# Editing an antibody Fv against a DNA primase/polymerase domain protein

The target is a DNA primase/polymerase bifunctional N-terminal domain-containing protein.

Target sequence: MSGTKTPAGWLASVAPDPEACRRQWERDPHGIALLPAGRAWDVLIVPSRLGYPTLDVLTRVLDRPGPVLADFGDARTGFFVPPGTAARWLGTGIRTAGYGTWIVVPHPGRVATGGIRWLVPPDGSGTLTDPALLELALHEAAAGPAPDGPAR

Starting Fv, numbered sequentially along each chain: VH: QVQLQQSGPRLVRPSQTLSLTCAISGDSVSRSFILWSWIRQSPSRGLEWLGRTRGPDPGSDDYAVSVKSRITVNPDTSRNQFTLQLNSVTPEDTALYYCARSANVNPWGVTKFDYWGQGTLVTVSS VL: QSALTQPASVSGSPGQSITISCTGTSSEVGRMQDVSWYQQHPDKAPKVLLYEDSKRASGVSSRFSGSKSGNTASLTISGLQAEDQADYHCSSDLGGANLVFGGGTKLTVL

Nothing here is measured in the laboratory: every structure and every effect on binding is a computed prediction.

## Variant 1: asparagine in place of VL Gln33

VL Gln33, in CDR-L1, rests against target Arg95 and hydrogen-bonds to the backbone of target Thr96. It would seem that asparagine here leaves affinity about where it was.

The shorter amide keeps no steady contact, and neighbouring VL Asp34 loses its salt bridge to target Arg95. New contacts from VH Trp108 and VH Lys68 may compensate. The starting design remains the parent sequence, the best so far and the one being edited.

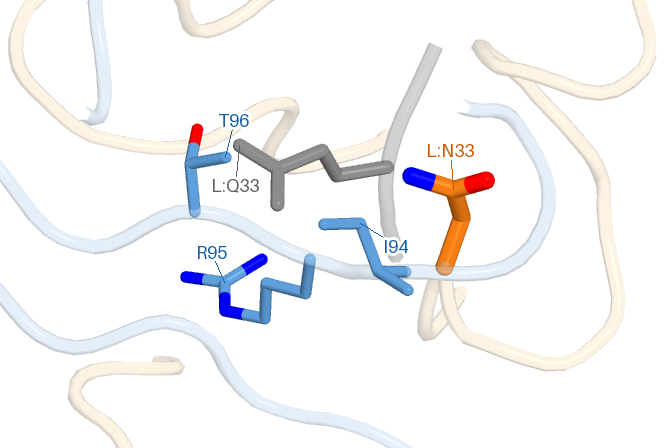
Asparagine in place of VL Gln33 near target Arg95 and Thr96, with the old side chain gray, the new one orange and target residues blue. Dashes in these pictures mark polar contacts in a single prediction; the discussion ignores those that don't recur across predictions.

## Variant 2: alanine in place of VH Trp108

VH Trp108, in CDR-H3, lies among target Ile45, Leu69, Asp71, Arg76, Gly78 and Ile116, and its backbone hydrogen-bonds to target Arg95. According to the prediction, the alanine variant binds far worse than the parent sequence.

The Fv can no longer be placed reliably on the target. A methyl group cannot fill the space of an indole, so the tryptophan probably anchors the loop on this largely hydrophobic patch. Trp108 stays.

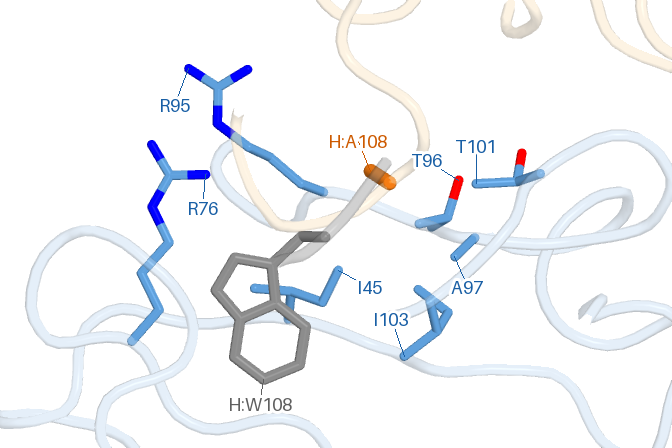
Alanine in place of VH Trp108, with target Ile45, Arg76 and Arg95.

## Variant 3: tyrosine in place of VH Arg54

VH Arg54, in CDR-H2, leans on target Leu34 and Trp102. The tyrosine mutant should, by prediction, bind more avidly than the parent sequence.

Tyrosine keeps both contacts and adds a hydrogen bond to target Gln24, while VH Leu35 settles against target Trp102. An aromatic ring likely suits these nonpolar neighbours better than a charged side chain, and its hydroxyl still offers a polar tip. The edit is carried forward.

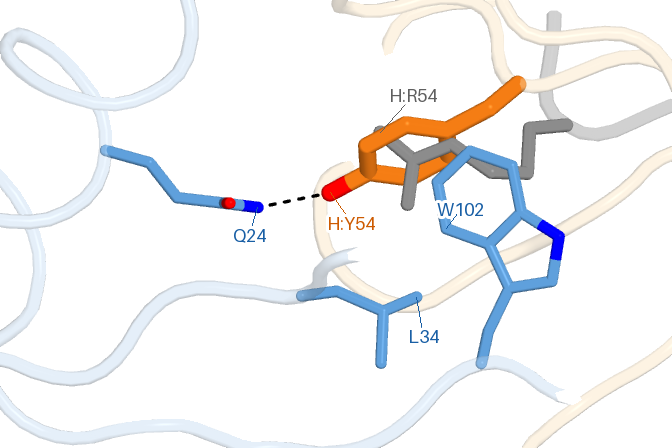
Tyrosine in place of VH Arg54, with target Gln24, Leu34 and Trp102.

## Variant 4: lysine in place of VL Arg31

VL Arg31, in CDR-L1, only grazes target Trp89. Carrying lysine, the Fv is expected to bind much like the parent sequence.

Lysine merely brushes target Ala86 and Trp89. Exchanging one positive side chain for another at the rim presumably changes little, and the edit is set aside.

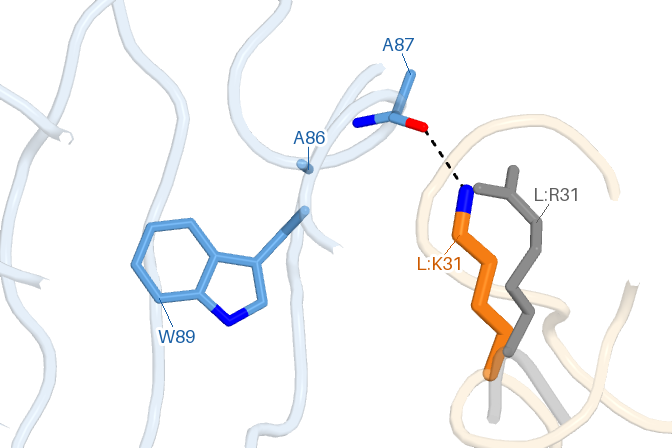
Lysine in place of VL Arg31, near target Ala86 and Trp89.

## Variant 5: isoleucine in place of VH Gly109

VH Gly109, in CDR-H3, makes a backbone-to-backbone hydrogen bond with target Trp102. From the prediction, it would seem that isoleucine leaves affinity far lower.

Isoleucine touches target Trp102, but its backbone bonds to target Arg95 instead. VH Tyr54 loses its bond to target Gln24, and VH Leu35 leaves target Trp102. A branched side chain probably lacks room here and displaces its neighbours. Glycine stays.

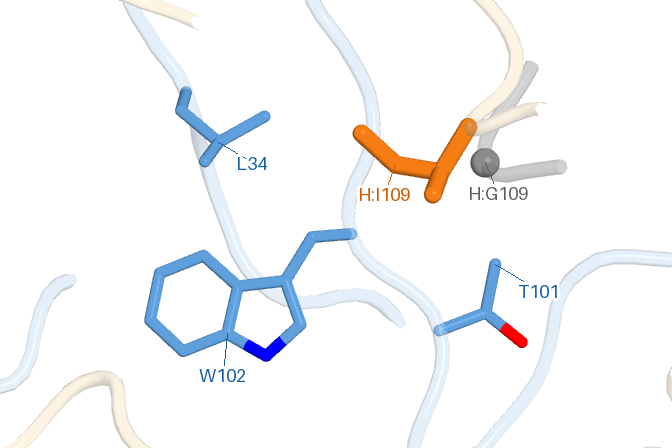
Isoleucine in place of VH Gly109, with target Leu34, Thr101 and Trp102.

## Variant 6: aspartate in place of VH Ser60

VH Ser60, in CDR-H2, sits against target Trp102. According to the prediction, the aspartate variant binds worse than the parent sequence.

Aspartate leaves that ring for target Pro16 and Arg39, forming a salt bridge with the arginine. Charged groups are costly to strip of water, so the bridge may not repay that cost and the lost packing. Serine is retained.

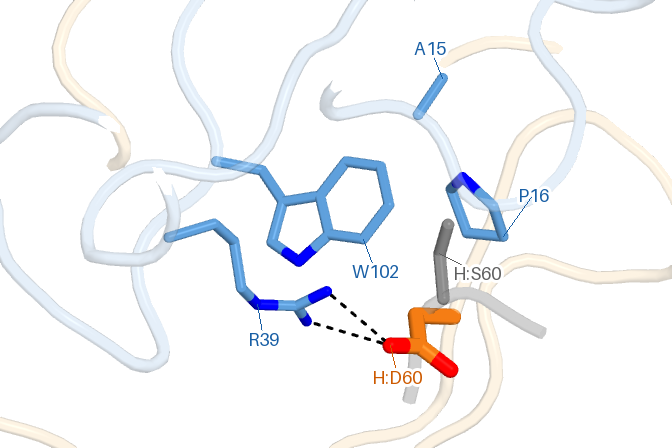
Aspartate in place of VH Ser60, with target Pro16, Arg39 and Trp102.

## Variant 7: tyrosine in place of VL Ala97

VL Ala97, in CDR-L3, lightly touches target Tyr99 and Gly100. The tyrosine mutant is predicted to bind about as well as the parent sequence.

The ring packs against both and hydrogen-bonds to target Trp102, but VH Arg52 and Tyr54 lose their bonds to target Gly100 and Gln24, respectively. Gains and losses appear to cancel, and alanine stays.

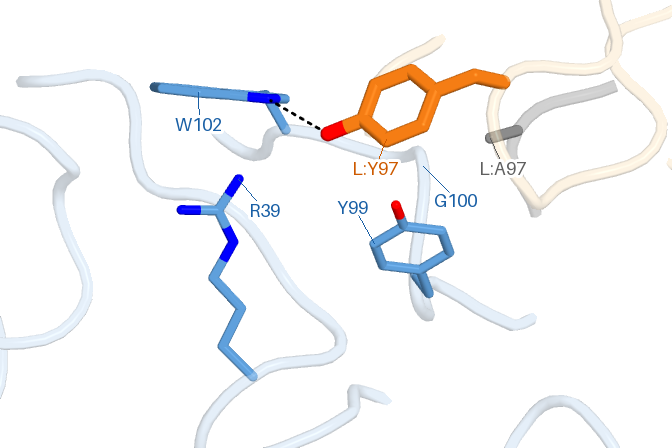
Tyrosine in place of VL Ala97 near target Tyr99, Gly100 and Trp102, with the old binder overlaid on the new pose.

## Variant 8: threonine in place of VL Arg31

This edit returns to VL Arg31 and its glancing contact with target Trp89. Carrying threonine, the modelled Fv is probably no different a binder from the parent sequence.

Threonine just reaches target Thr92. Taken with the lysine variant, this suggests that neither length nor charge matters much here. The edit is not kept.

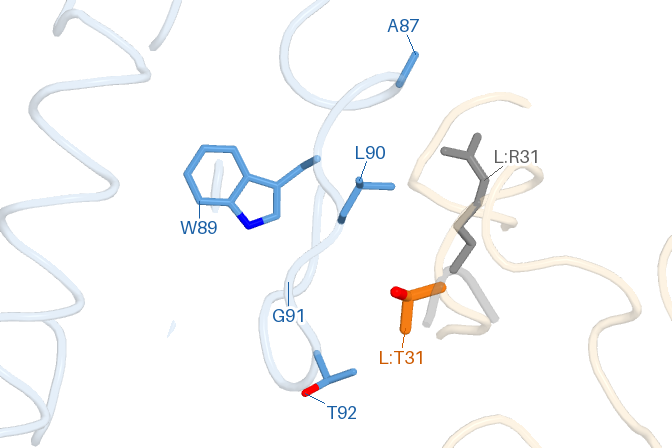
Threonine in place of VL Arg31, near target Trp89 and Thr92.

## Variant 9: tyrosine in place of VH Pro107

VH Pro107, in CDR-H3, contacts target Asp71, Val104 and Ile116, and its backbone hydrogen-bonds to that of the valine. It would seem that tyrosine leaves predicted affinity about unchanged.

Tyrosine preserves all this and bonds to the backbone of target Gly115, while VH Asn104 loses its bond to target Trp102. The retained backbone pairing may matter more than the side chain. Proline remains.

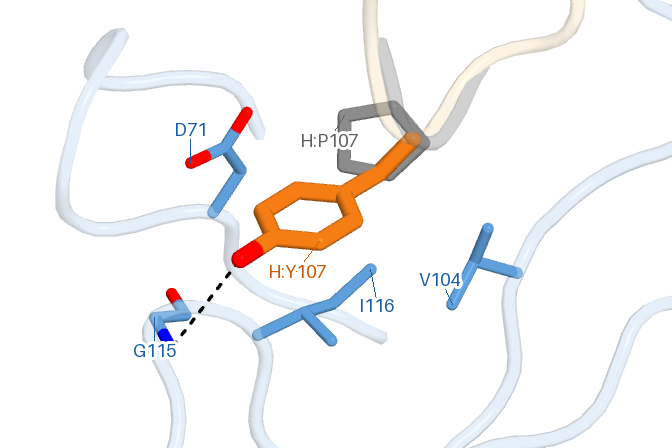
Tyrosine in place of VH Pro107, with target Asp71, Val104, Gly115 and Ile116.

## Variant 10: leucine in place of VH Pro107, tyrosine in place of both VH Trp108 and VL Gly96

VH Pro107 and Trp108 cover the target strands around Ile45, Leu69, Val104 and Ile116, and the backbone of VL Gly96, in CDR-L3, bonds to target Thr96. According to the prediction, this variant binds worse than the parent sequence.

VH Tyr108 touches only target Ile45 and Arg95, and VH Leu107 takes over some of the tryptophan's partners. VL Tyr96 trades its hydrogen bond for contact with target Ala87. Losing the indole is a plausible cause, given variant 2, but the edits cannot be separated. None is kept.

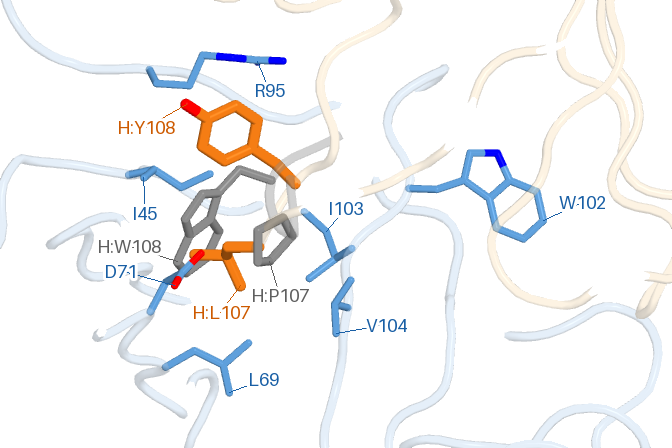
Leucine in place of VH Pro107 and tyrosine in place of VH Trp108, with target Ile45, Leu69 and Arg95.

## Variant 11: asparagine in place of VH Ser32

VH Ser32, in CDR-H1, hydrogen-bonds to target Gln24. The asparagine mutant should, as computed, bind much as the parent sequence does.

Asparagine only skims that glutamine, while VL Asp93 gains a bond to target Thr101. The serine's bond seems either minor or easily offset. The edit is left out.

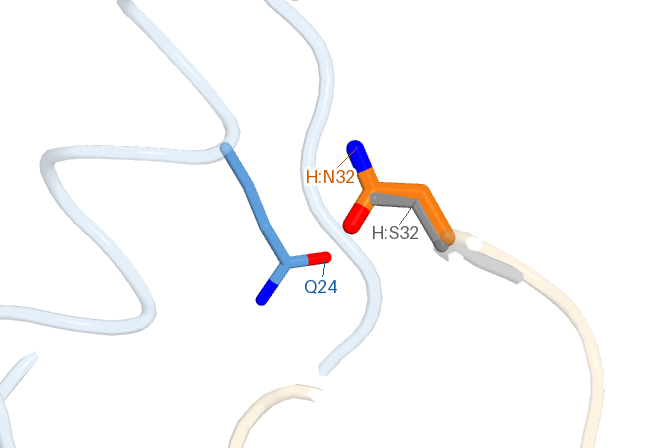
Asparagine in place of VH Ser32, beside target Gln24.

## Variant 12: proline in place of VH Arg52, aspartate in place of VH Asn104, leucine in place of VH Gly109

All three original residues hydrogen-bond to the target backbone: Arg52 from CDR-H2 to target Gly100, and Asn104 and Gly109 from CDR-H3 to target Trp102. Carrying these edits, the Fv is predicted to be a far weaker binder than the parent sequence.

No trustworthy pose emerges. Bulk at VH 109 is suspect after variant 5, though proline could also distort CDR-H2 and aspartate adds a charge. All three edits are dropped.

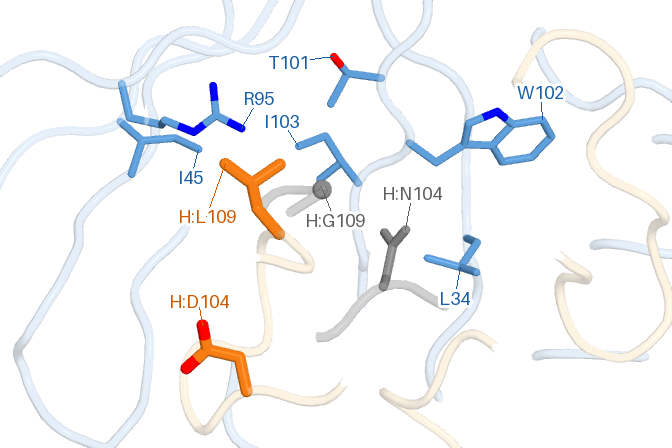
Aspartate in place of VH Asn104 and leucine in place of VH Gly109, with target Leu34 and Trp102.

## Variant 13: phenylalanine in place of VH Leu35

VH Leu35, in CDR-H1, touches target Trp102. It would seem that phenylalanine leaves predicted affinity higher.

The ring reaches target Leu34 as well as Trp102, the same pair that VH Tyr54 contacts. Fuller coverage of this hydrophobic surface apparently outweighs losses elsewhere, including a salt bridge from VH Asp62 to target Arg39. The edit joins the parent sequence.

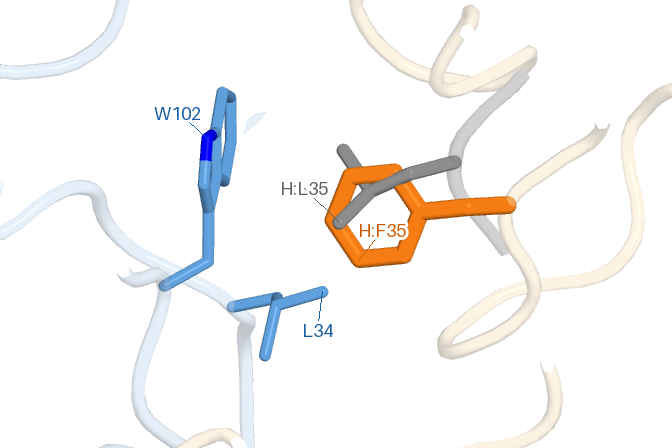
Phenylalanine in place of VH Leu35, with target Leu34 and Trp102.

## Variant 14: threonine in place of VH Ser30, glutamate in place of VH Ser102, tryptophan in place of VL Asp34

The two serines, in CDR-H1 and CDR-H3, have no lasting target contact, whereas VL Asp34, in CDR-L1, forms a salt bridge with target Arg95. According to the prediction, this variant binds better than the parent sequence.

VL Trp34 lies against target Arg76 and Arg95, and VL Asp53 takes over the salt bridge. Indole faces pair well with arginine's flat, positive head. Neither new VH residue makes steady contact, so tryptophan is a plausible contributor, but no variant isolates it. All three edits are carried forward.

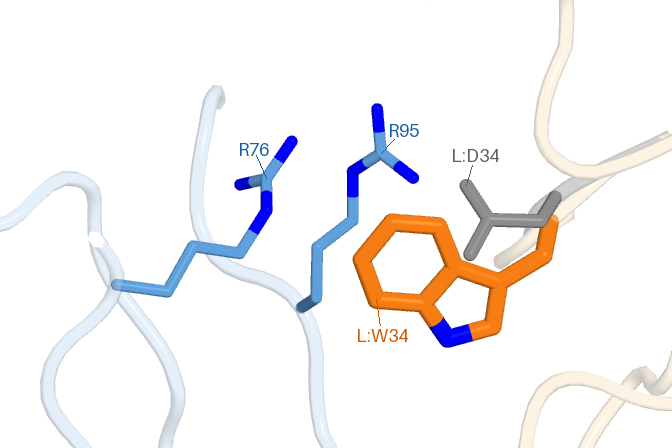
Tryptophan in place of VL Asp34, with target Arg76 and Arg95.

## Variant 15: alanine in place of both VH Asp57 and VL Gly96, valine in place of VH Asn104

VH Asp57, in CDR-H2, contacts target Pro16, Asp17 and Ala20. VH Asn104 now touches target Leu34, and VL Gly96 pairs backbones with target Tyr99. The triple mutant is expected to bind about as well as the parent sequence.

VH Val104 and VL Ala96 preserve their positions' contacts, while VH Ala57 moves to target Trp102. Removing an acid near target Asp17 may offset the lost packing and hydrogen bonding. None of the edits is adopted.

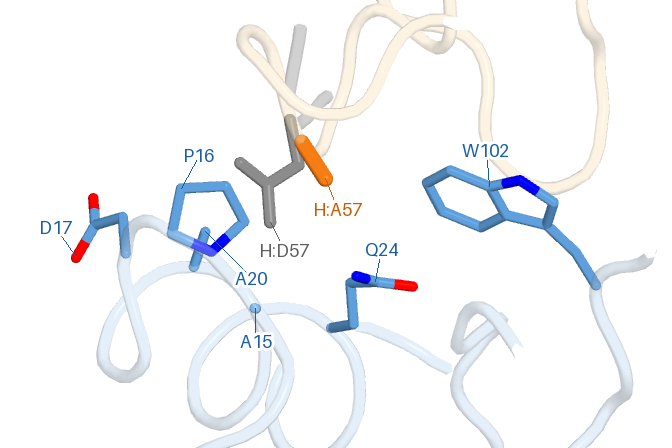
Alanine in place of VH Asp57, with target Pro16, Asp17, Ala20 and Trp102.

## Variant 16: leucine in place of VH Asn104

VH Asn104, resting on target Leu34, is now edited alone. Carrying leucine, the Fv is computed to be much the same binder as the parent sequence.

Leucine keeps that contact. VH Gly109 regains its backbone bond to target Trp102, while VL Gly96 loses its own to target Tyr99. As with valine, a nonpolar side chain seems tolerated without benefit. Asparagine stays.

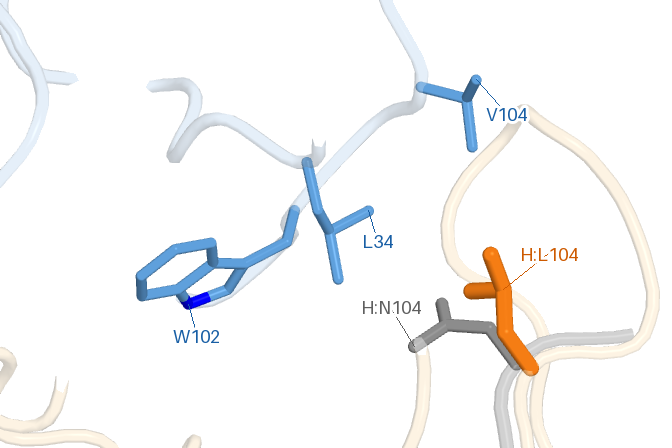
Leucine in place of VH Asn104, with target Leu34, Trp102 and Val104.

## Variant 17: methionine in place of VH Phe33, leucine in place of VH Pro107, glutamate in place of VL Asp93

VH Phe33, in CDR-H1, covers target Ile32, Ala33, Leu34 and Val104. VH Pro107 still meets target Asp71, Val104 and Ile116, and VL Asp93, in CDR-L3, hydrogen-bonds to target Thr101. It would seem that these edits leave modelled affinity about where it was.

VH Met33 and Leu107 retain the old contacts, with leucine adding target Leu69. VL Glu93 makes no steady contact, and VH Trp108 loses some packing. The hydrophobic replacements appear adequate, although opposing effects could be hidden. The parent sequence stands.

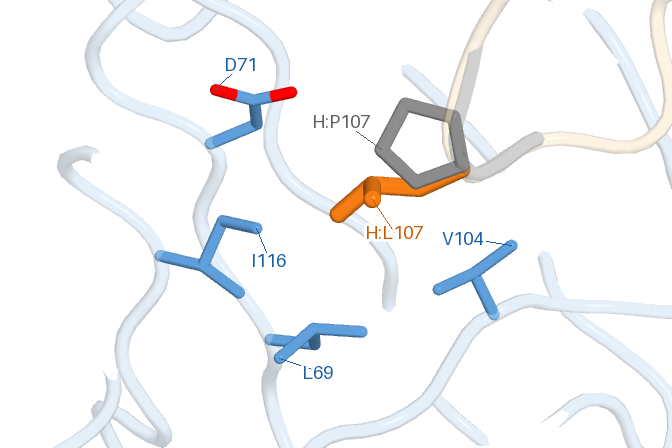
Leucine in place of VH Pro107, with target Leu69, Asp71, Val104 and Ile116.

## The final design and what the target wants

The best design overall is variant 14, with VH Thr30, Phe35, Tyr54 and Glu102 and VL Trp34. It is predicted to bind far better than the start, and its interface is modelled with confidence.

Final sequence: VH: QVQLQQSGPRLVRPSQTLSLTCAISGDSVTRSFIFWSWIRQSPSRGLEWLGRTYGPDPGSDDYAVSVKSRITVNPDTSRNQFTLQLNSVTPEDTALYYCAREANVNPWGVTKFDYWGQGTLVTVSS VL: QSALTQPASVSGSPGQSITISCTGTSSEVGRMQWVSWYQQHPDKAPKVLLYEDSKRASGVSSRFSGSKSGNTASLTISGLQAEDQADYHCSSDLGGANLVFGGGTKLTVL

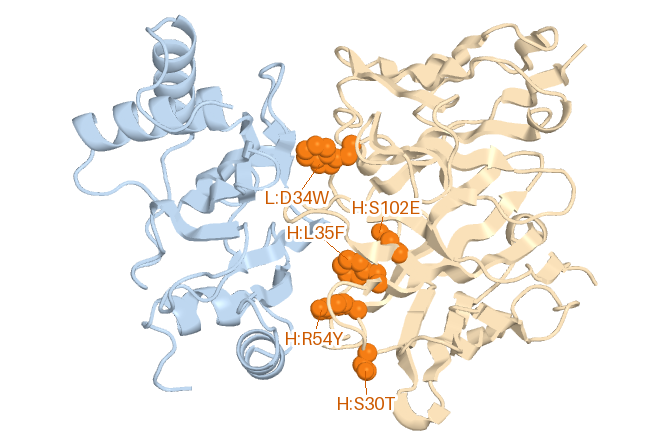
The whole final complex, with the target pale blue, the binder pale orange and side chains that differ from the start as orange spheres.

The predictions favor aromatic side chains over the target's strands. VH 108 calls for tryptophan against target Ile45, Leu69 and Ile116. Target Leu34 and Trp102 are best served, among the residues tried, by phenylalanine at VH 35 and tyrosine at VH 54, which also reaches target Gln24. Beside target Arg76 and Arg95, the favored arrangement is VL Trp34 with a salt bridge from VL Asp53, though that evidence comes from combined edits.

The predictions allow more freedom at VL 31, VH 104 and VH 107, where every replacement with a neutral outcome shows no clear benefit either. They argue against shrinking VH Trp108, putting a bulky residue in place of VH Gly109, or introducing aspartate at VH 60. An added hydrogen bond or salt bridge does not by itself predict tighter binding, so weigh it against whatever it displaces.